Interviewer: What is the starting design, and how does it sit on its target, a globin domain-containing protein from Brachionus?

Target: MGCHLTKEFDEEKLKKNPIYSVNNKTYIADAKNQLLLTENEIKLVRSSWKDLAKNGDFKKYGIEMMIKIFVNHPEIKHIWKFAAKLNTEEEMRESAQLRSHGNNVFEAINSAVNVLDKLNNTNTNLVELGKKHTLYGAKTCYFVIMRDAFMEIISESLGNNFSSEHRDAWINCFDFFISQMGKGLVE

Starting binder: DDDDDFDEDDEDSDEEFKELLKLAKSLQKMIQEAEKSGESGPIVELLASLYLPVFYMLIFYAFIPQDPS

Predicted structure:
Amino acid sequence: MGCHLTKEFDEEKLKKNPIYSVNNKTYIADAKNQLLLTENEIKLVRSSWKDLAKNGDFKKYGIEMMIKIFVNHPEIKHIWKFAAKLNTEEEMRESAQLRSHGNNVFEAINSAVNVLDKLNNTNTNLVELGKKHTLYGAKTCYFVIMRDAFMEIISESLGNNFSSEHRDAWINCFDFFISQMGKGLVE
Amino acid sequence: DDDDDFDEDDEDSDEEFKELLKLAKSLQKMIQEAEKSGESGPIVELLASLYLPVFYMLIFYAFIPQDPS
Repeated sequence: MGCHLTKEFDEEKLKKNPIYSVNNKTYIADAKNQLLLTENEIKLVRSSWKDLAKNGDFKKYGIEMMIKIFVNHPEIKHIWKFAAKLNTEEEMRESAQLRSHGNNVFEAINSAVNVLDKLNNTNTNLVELGKKHTLYGAKTCYFVIMRDAFMEIISESLGNNFSSEHRDAWINCFDFFISQMGKGLVE
Repeated sequence: DDDDDFDEDDEDSDEEFKELLKLAKSLQKMIQEAEKSGESGPIVELLASLYLPVFYMLIFYAFIPQDPS
């Protein structure tokens, strides 16, 4: 096993983020079954995404995100078998497989952003999908690690144009989806 | 679907992602067309609720390596 969120309990974070850590275990608070974003939060996510994508090469952003993950959390690198032979950042940057994985994450996010206003307030239940993906070894913390790496990428790309309000809006989106995916995952 | 026990190029995994992405885009178009045609809110809600599990699968297959088992 190898991945735990180690943050202390924080009531203000819990109000905004349904995912928290206590005693090296990851917990999912009771999240609503609907994505609930304000109109301003939707605007902040879409505008910052548009700015990122305008400057963006999803292949470049994707590979930098994967590198951040491997550097910051080497304990989970093993779940990407092809990455066992990638020992330096230069080797990672030259990997077509790693580039493809990172690019596909950004393509998936792009798809959701393009319909974000239509997904808001939509009721759904993802528990059964989570249960199926437990068989593939997925863990909620892997997606939190991905979220944090993405936040570094967009923050670095947009610099002063990426405010704390932008960050909070993206975290709200990510944590809703991660909490839904995690409801069925068994640790 | 194909038996892919080797991981040389990871091409079959990429094909599954591409097919899921096509599905996601098709749902996006259906939502947009339903809104333009004046379809009822329940139809748009149904289509959006079908998109969410597709998005879950997109993120999962994009990020978590597949075990072809």

Designer: It is a 69-residue minibinder with two helices. The first runs past the target's Asn104, Val115 and Lys118. The second lays mostly hydrophobic side chains along a surface stretching from the target's Thr122 to Trp80. All structures and outcomes here come from computation rather than measurement.

Interviewer: What does Q28E do in the binder's first helix?

Designer: It scores far above the start and becomes the current lead. Gln28 only rests against the target's Val115. Glu28 keeps that contact, packs against Ser111, and hydrogen-bonds to Ser111 and Asn114. A carboxylate is a good acceptor for hydroxyl and amide groups, which probably explains the gain.

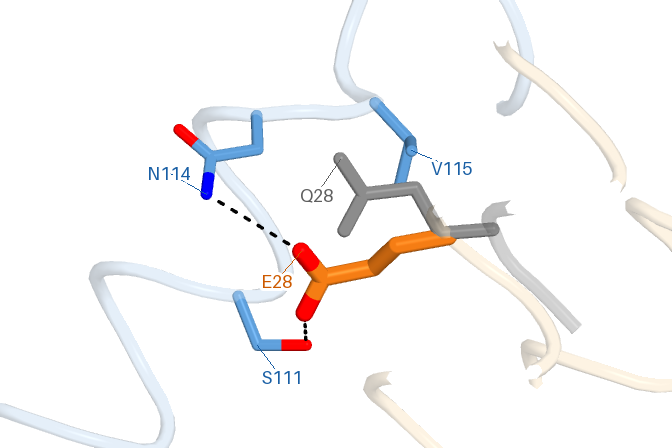
Q28E beside target Ser111, Asn114 and Val115, with the old side chain gray, the new one orange and target residues blue. These views use one predicted model apiece and draw its polar contacts as dashes; the text follows the consensus of the predictions, so the two can differ.

Interviewer: And F60Y, in the second helix?

Designer: It scores level with the current lead, so Phe60 stays. Phenylalanine packs against the target's His133, Tyr136 and Ala138, whereas tyrosine hydrogen-bonds to Lys139. The new bond may simply offset the lost packing.

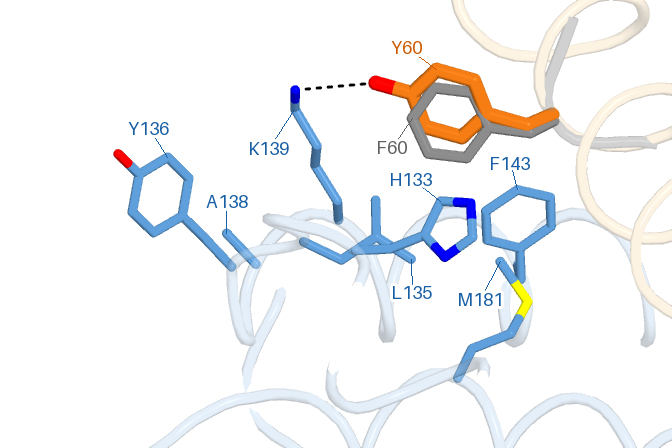
F60Y among target residues including His133, Tyr136, Ala138 and Lys139.

Interviewer: How about Y56I/Q66G?

Designer: This design scores above the current lead and replaces it, keeping Glu28. In the second helix, Tyr56 touches the target's Gln180 and Met181; Ile56 adds Tyr136 and Phe177, and the binder's Met57 also settles against Tyr136. A compact, branched side chain may fit this largely hydrophobic patch better. Loop position 66 has no lasting contact either way, but the substitutions come together, so neither can claim the credit.

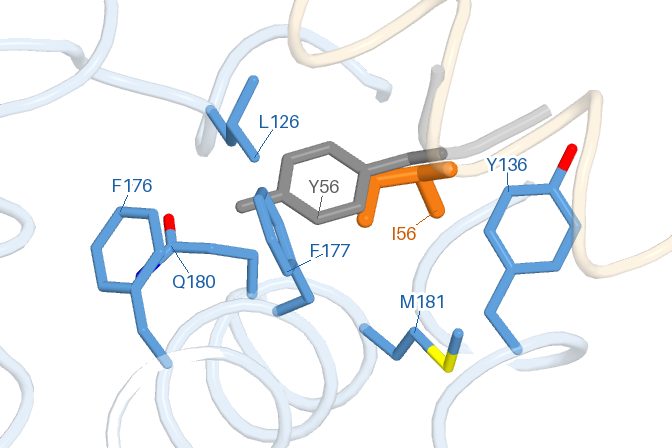
Y56I with target residues including Tyr136, Phe177, Gln180 and Met181.

Interviewer: What happens with A62L, near the second helix's end?

Designer: It scores far below the current lead. Ala62 nestles against the target's Asn104 and Val105, its backbone hydrogen-bonded to His101. Leu62 packs on His101 and Val105, but its backbone bonds to Trp80 instead. The binder shifts, and its Ile56 leaves Phe177 and Gln180. I infer that there is little room beyond a methyl group.

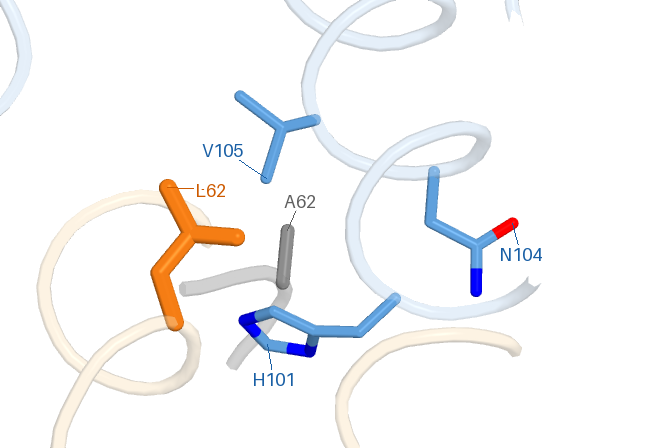
A62L next to target His101, Asn104 and Val105.

Interviewer: And the combination D10F/A62L?

Designer: That also scores far below the current lead. In the binder's opening loop, Phe10 reaches the target's Phe82 and Gln97, where Asp10 has no stable partner. Leu62 keeps alanine's contacts this time and adds others, yet Ile56 again loses Phe177. Since A62L does similar damage alone, it is the likely cause.

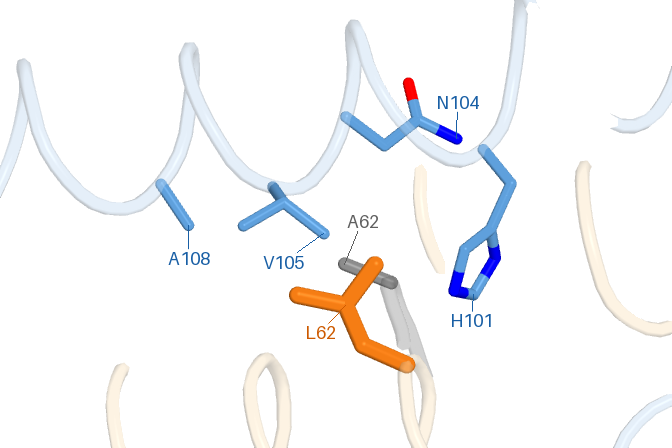
A62L with target His101, Asn104, Val105 and Ala108.

Interviewer: What does F60G give?

Designer: A design that scores below the current lead. By now Phe60 lies against the target's Leu135, Tyr136, Lys139 and Phe143, while glycine only grazes Phe143. Given that tyrosine is tolerated, the site seems to favor a ring's bulk. Glycine may also loosen the helix.

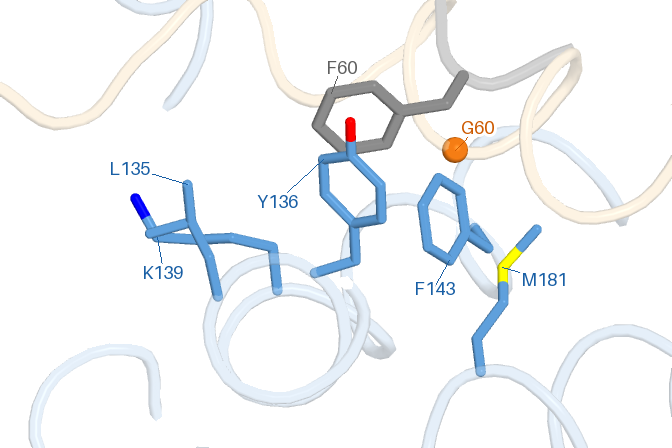
F60G near target Leu135, Tyr136, Lys139, Phe143 and Met181.

Interviewer: Where does D14M/Y51W land, with a substitution in each helix?

Designer: It scores below the current lead. Met14 trades aspartate's hydrogen bond to the target's Asn104 for packing on Phe82 and His101. Trp51 retains a hydrogen bond to Ser111 and reaches Phe177, but loses tyrosine's bonds to the backbone of Ser111 and Ala112. The binder moves, and this pair alone cannot apportion the blame.

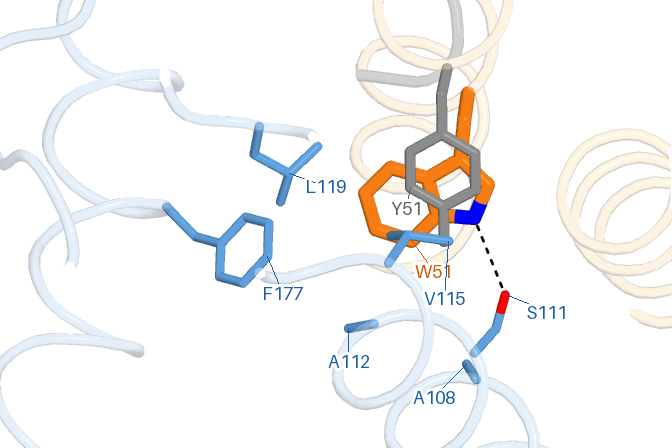
Y51W among target residues including Ser111, Ala112, Val115 and Phe177.

Interviewer: And Y51W by itself?

Designer: It too scores below the current lead, so this substitution is enough to hurt. The same bonds to the target's backbone disappear, the binder shifts, and its Ile56 comes off Phe177 and Gln180. Tyrosine's hydroxyl apparently supplies an anchor that the bulkier indole cannot reproduce.

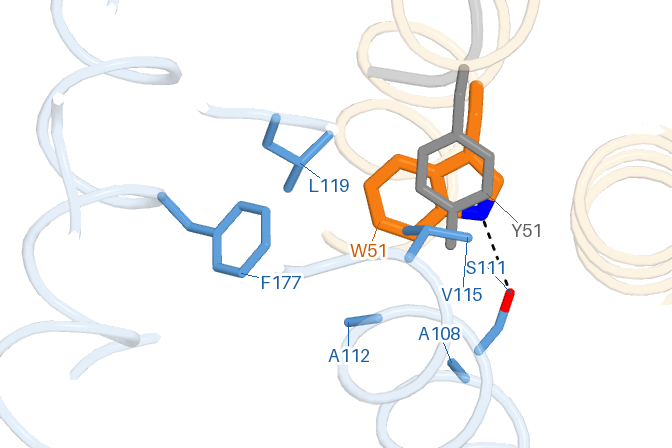
Y51W alone, with target residues including Ser111, Ala112, Leu119 and Phe177.

Interviewer: What about A48V, a turn earlier in that helix?

Designer: The design scores below the current lead. Ala48 touches the target's Thr122, and valine adds Lys118 and Leu119. However, the binder's Val44 loses Lys118 and its Tyr51 stops packing on Ala112. The extra bulk may prop its neighbors away from the surface.

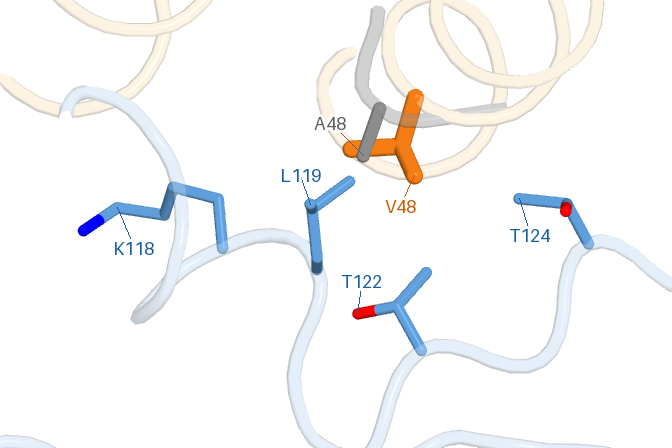
A48V beside target Lys118, Leu119, Thr122 and Thr124.

Interviewer: How does E11H/E35Y fare?

Designer: This pair scores below the current lead. Loop position 11 holds no steady contact before or after. In the first helix, Glu35 forms a salt bridge with the target's Lys118, despite the like charge of Asp117 nearby. Tyr35 keeps only the packing on Lys118, and the binder repositions. The lost bridge is a plausible cause, though the substitutions are not separated.

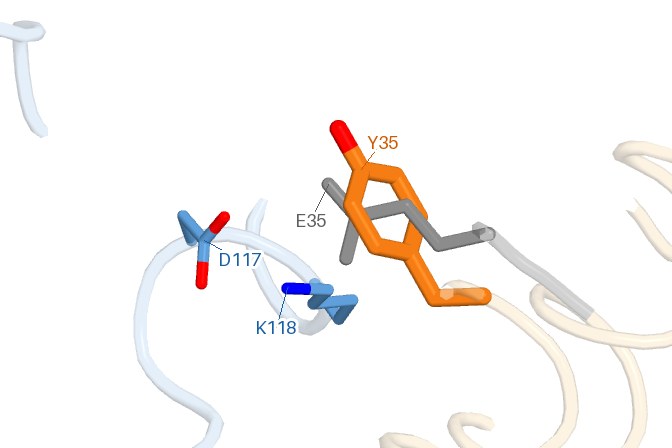
E35Y facing target Asp117 and Lys118.

Interviewer: And K18D, reversing a charge in the first helix?

Designer: It scores below the current lead. Lys18 has no regular partner, while Asp18 hydrogen-bonds to the target's Asn104; elsewhere, the binder's Met57 loses Tyr136. These contacts don't clearly explain the drop. Aspartate's weaker preference for helices might contribute.

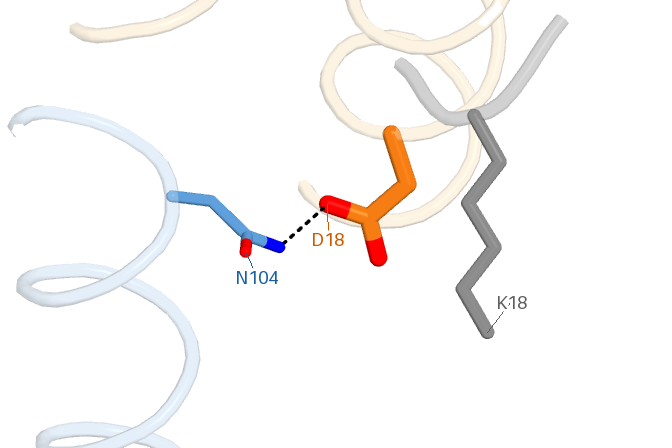
K18D near target Asn104.

Interviewer: What does A62V do?

Designer: Valine scores far below the current lead. It keeps the backbone bond to the target's His101 and adds one to Trp80, but gives up alanine's packing on Asn104. The binder's Ile56, Met57 and Ile59 also lose contacts. As with leucine, a larger side chain here seems to unseat the second helix.

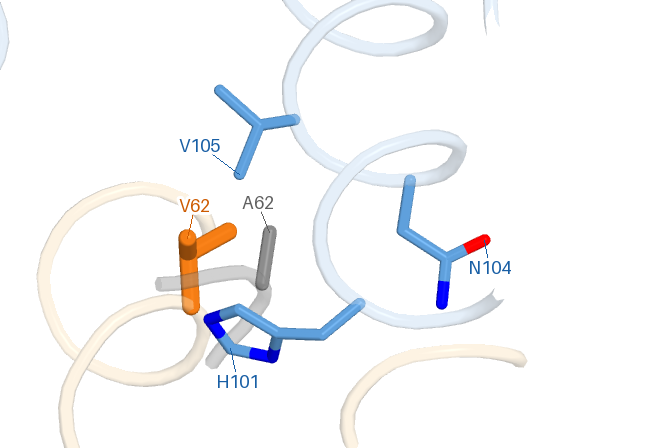
A62V against target His101, Asn104 and Val105.

Interviewer: What about F6K, in the opening loop?

Designer: That scores below the current lead. Phe6 leans on the target's Lys85, whereas Lys6 finds no lasting partner. The binder shifts, with its Ile56 and Met57 losing contacts. A ring can lie along lysine's hydrocarbon stem, while another positive charge may be repelled.

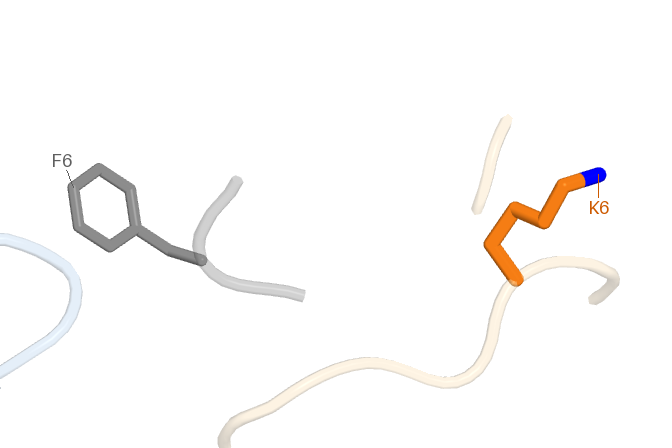
F6K, with the old binder laid onto the new pose and no target residue close enough to draw.

Interviewer: And D10F/D67N, at opposite ends of the chain?

Designer: Together they score below the current lead. Neither loop position engages the target consistently, before or after. The binder's Leu52 loses the target's Phe176 and its Met57 loses Tyr136, but nothing at the substituted positions explains why.

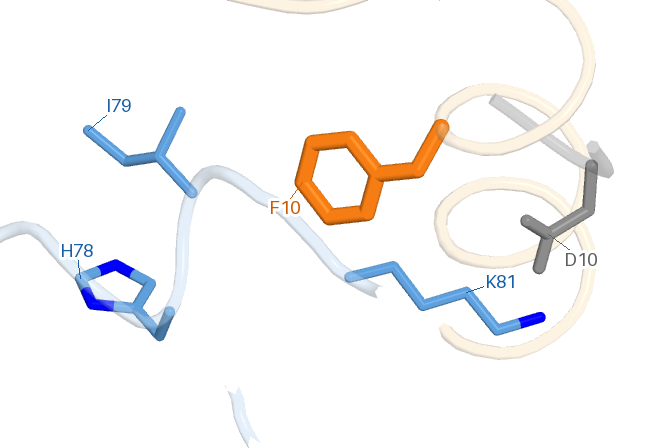
D10F near target His78, Ile79 and Lys81, with the old binder laid onto the new pose.

Interviewer: What comes of L21F, in the first helix?

Designer: It scores about the same as the current lead and is not kept. Leu21 makes no steady contact, and Phe21 reaches the target's Glu107. A ring beside a charged side chain probably offers little hydrophobic benefit.

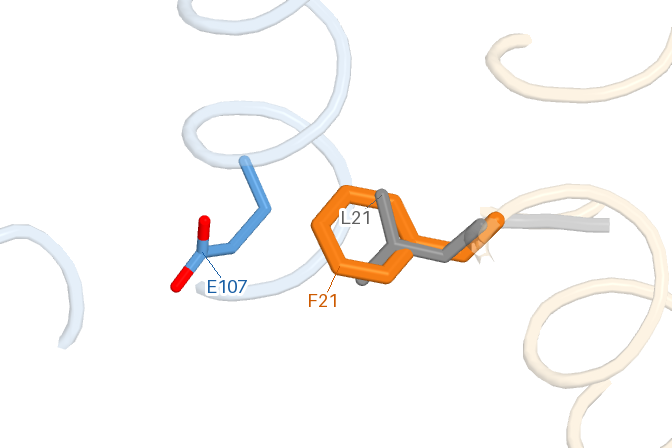
L21F beside target Glu107.

Interviewer: And D67M, in the binder's tail?

Designer: It scores below the current lead. Met67 touches the target's His133, where Asp67 has no stable contact. Meanwhile the binder's Leu52, Ile56 and Met57 lose Phe176, Phe177 and Tyr136 respectively. A peripheral contact seems a poor exchange for that central packing.

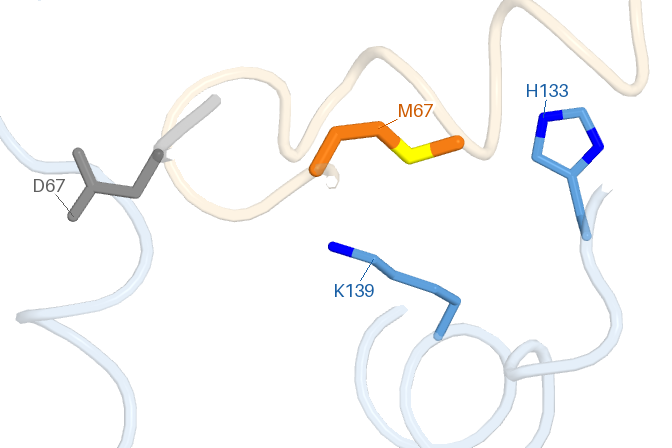
D67M near target His133 and Lys139, with the old binder laid onto the new pose.

Interviewer: Which design is best overall?

Designer: Q28E/Y56I/Q66G, which scores far above the start and has a confidently predicted interface.

Final binder: DDDDDFDEDDEDSDEEFKELLKLAKSLEKMIQEAEKSGESGPIVELLASLYLPVFIMLIFYAFIPGDPS

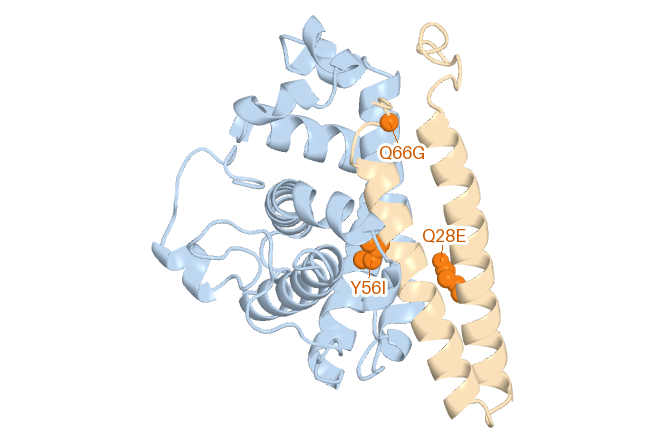
The final complex, with the target pale blue, the binder pale orange and side chains that differ from the start as orange spheres.

Interviewer: So what does this target want from a binder?

Designer: The predictions favor a close-fitting hydrophobic helix supported by well-placed polar groups. The binder's Leu52, Phe55 and Ile56 gather around the target's Phe177, while Ile59 and Phe63 meet Phe143 and Met146, though of these only position 56 is varied. Position 60 suits an aromatic ring. Positions 48 and especially 62 favor alanine over the larger residues tried.

For polar anchors, they favor glutamate at 28 for the target's Ser111 and Asn114, tyrosine at 51 for the backbone of Ser111 and Ala112, and probably glutamate at 35 for Lys118. In the opening loop, phenylalanine at 6 is preferred to lysine beside the target's Lys85.

The things to avoid are crowding the alanine sites, stripping the ring from position 60, and adding outlying contacts at the second helix's expense. Designs that score lower often gain a contact somewhere while Ile56 or Met57 slips from its place.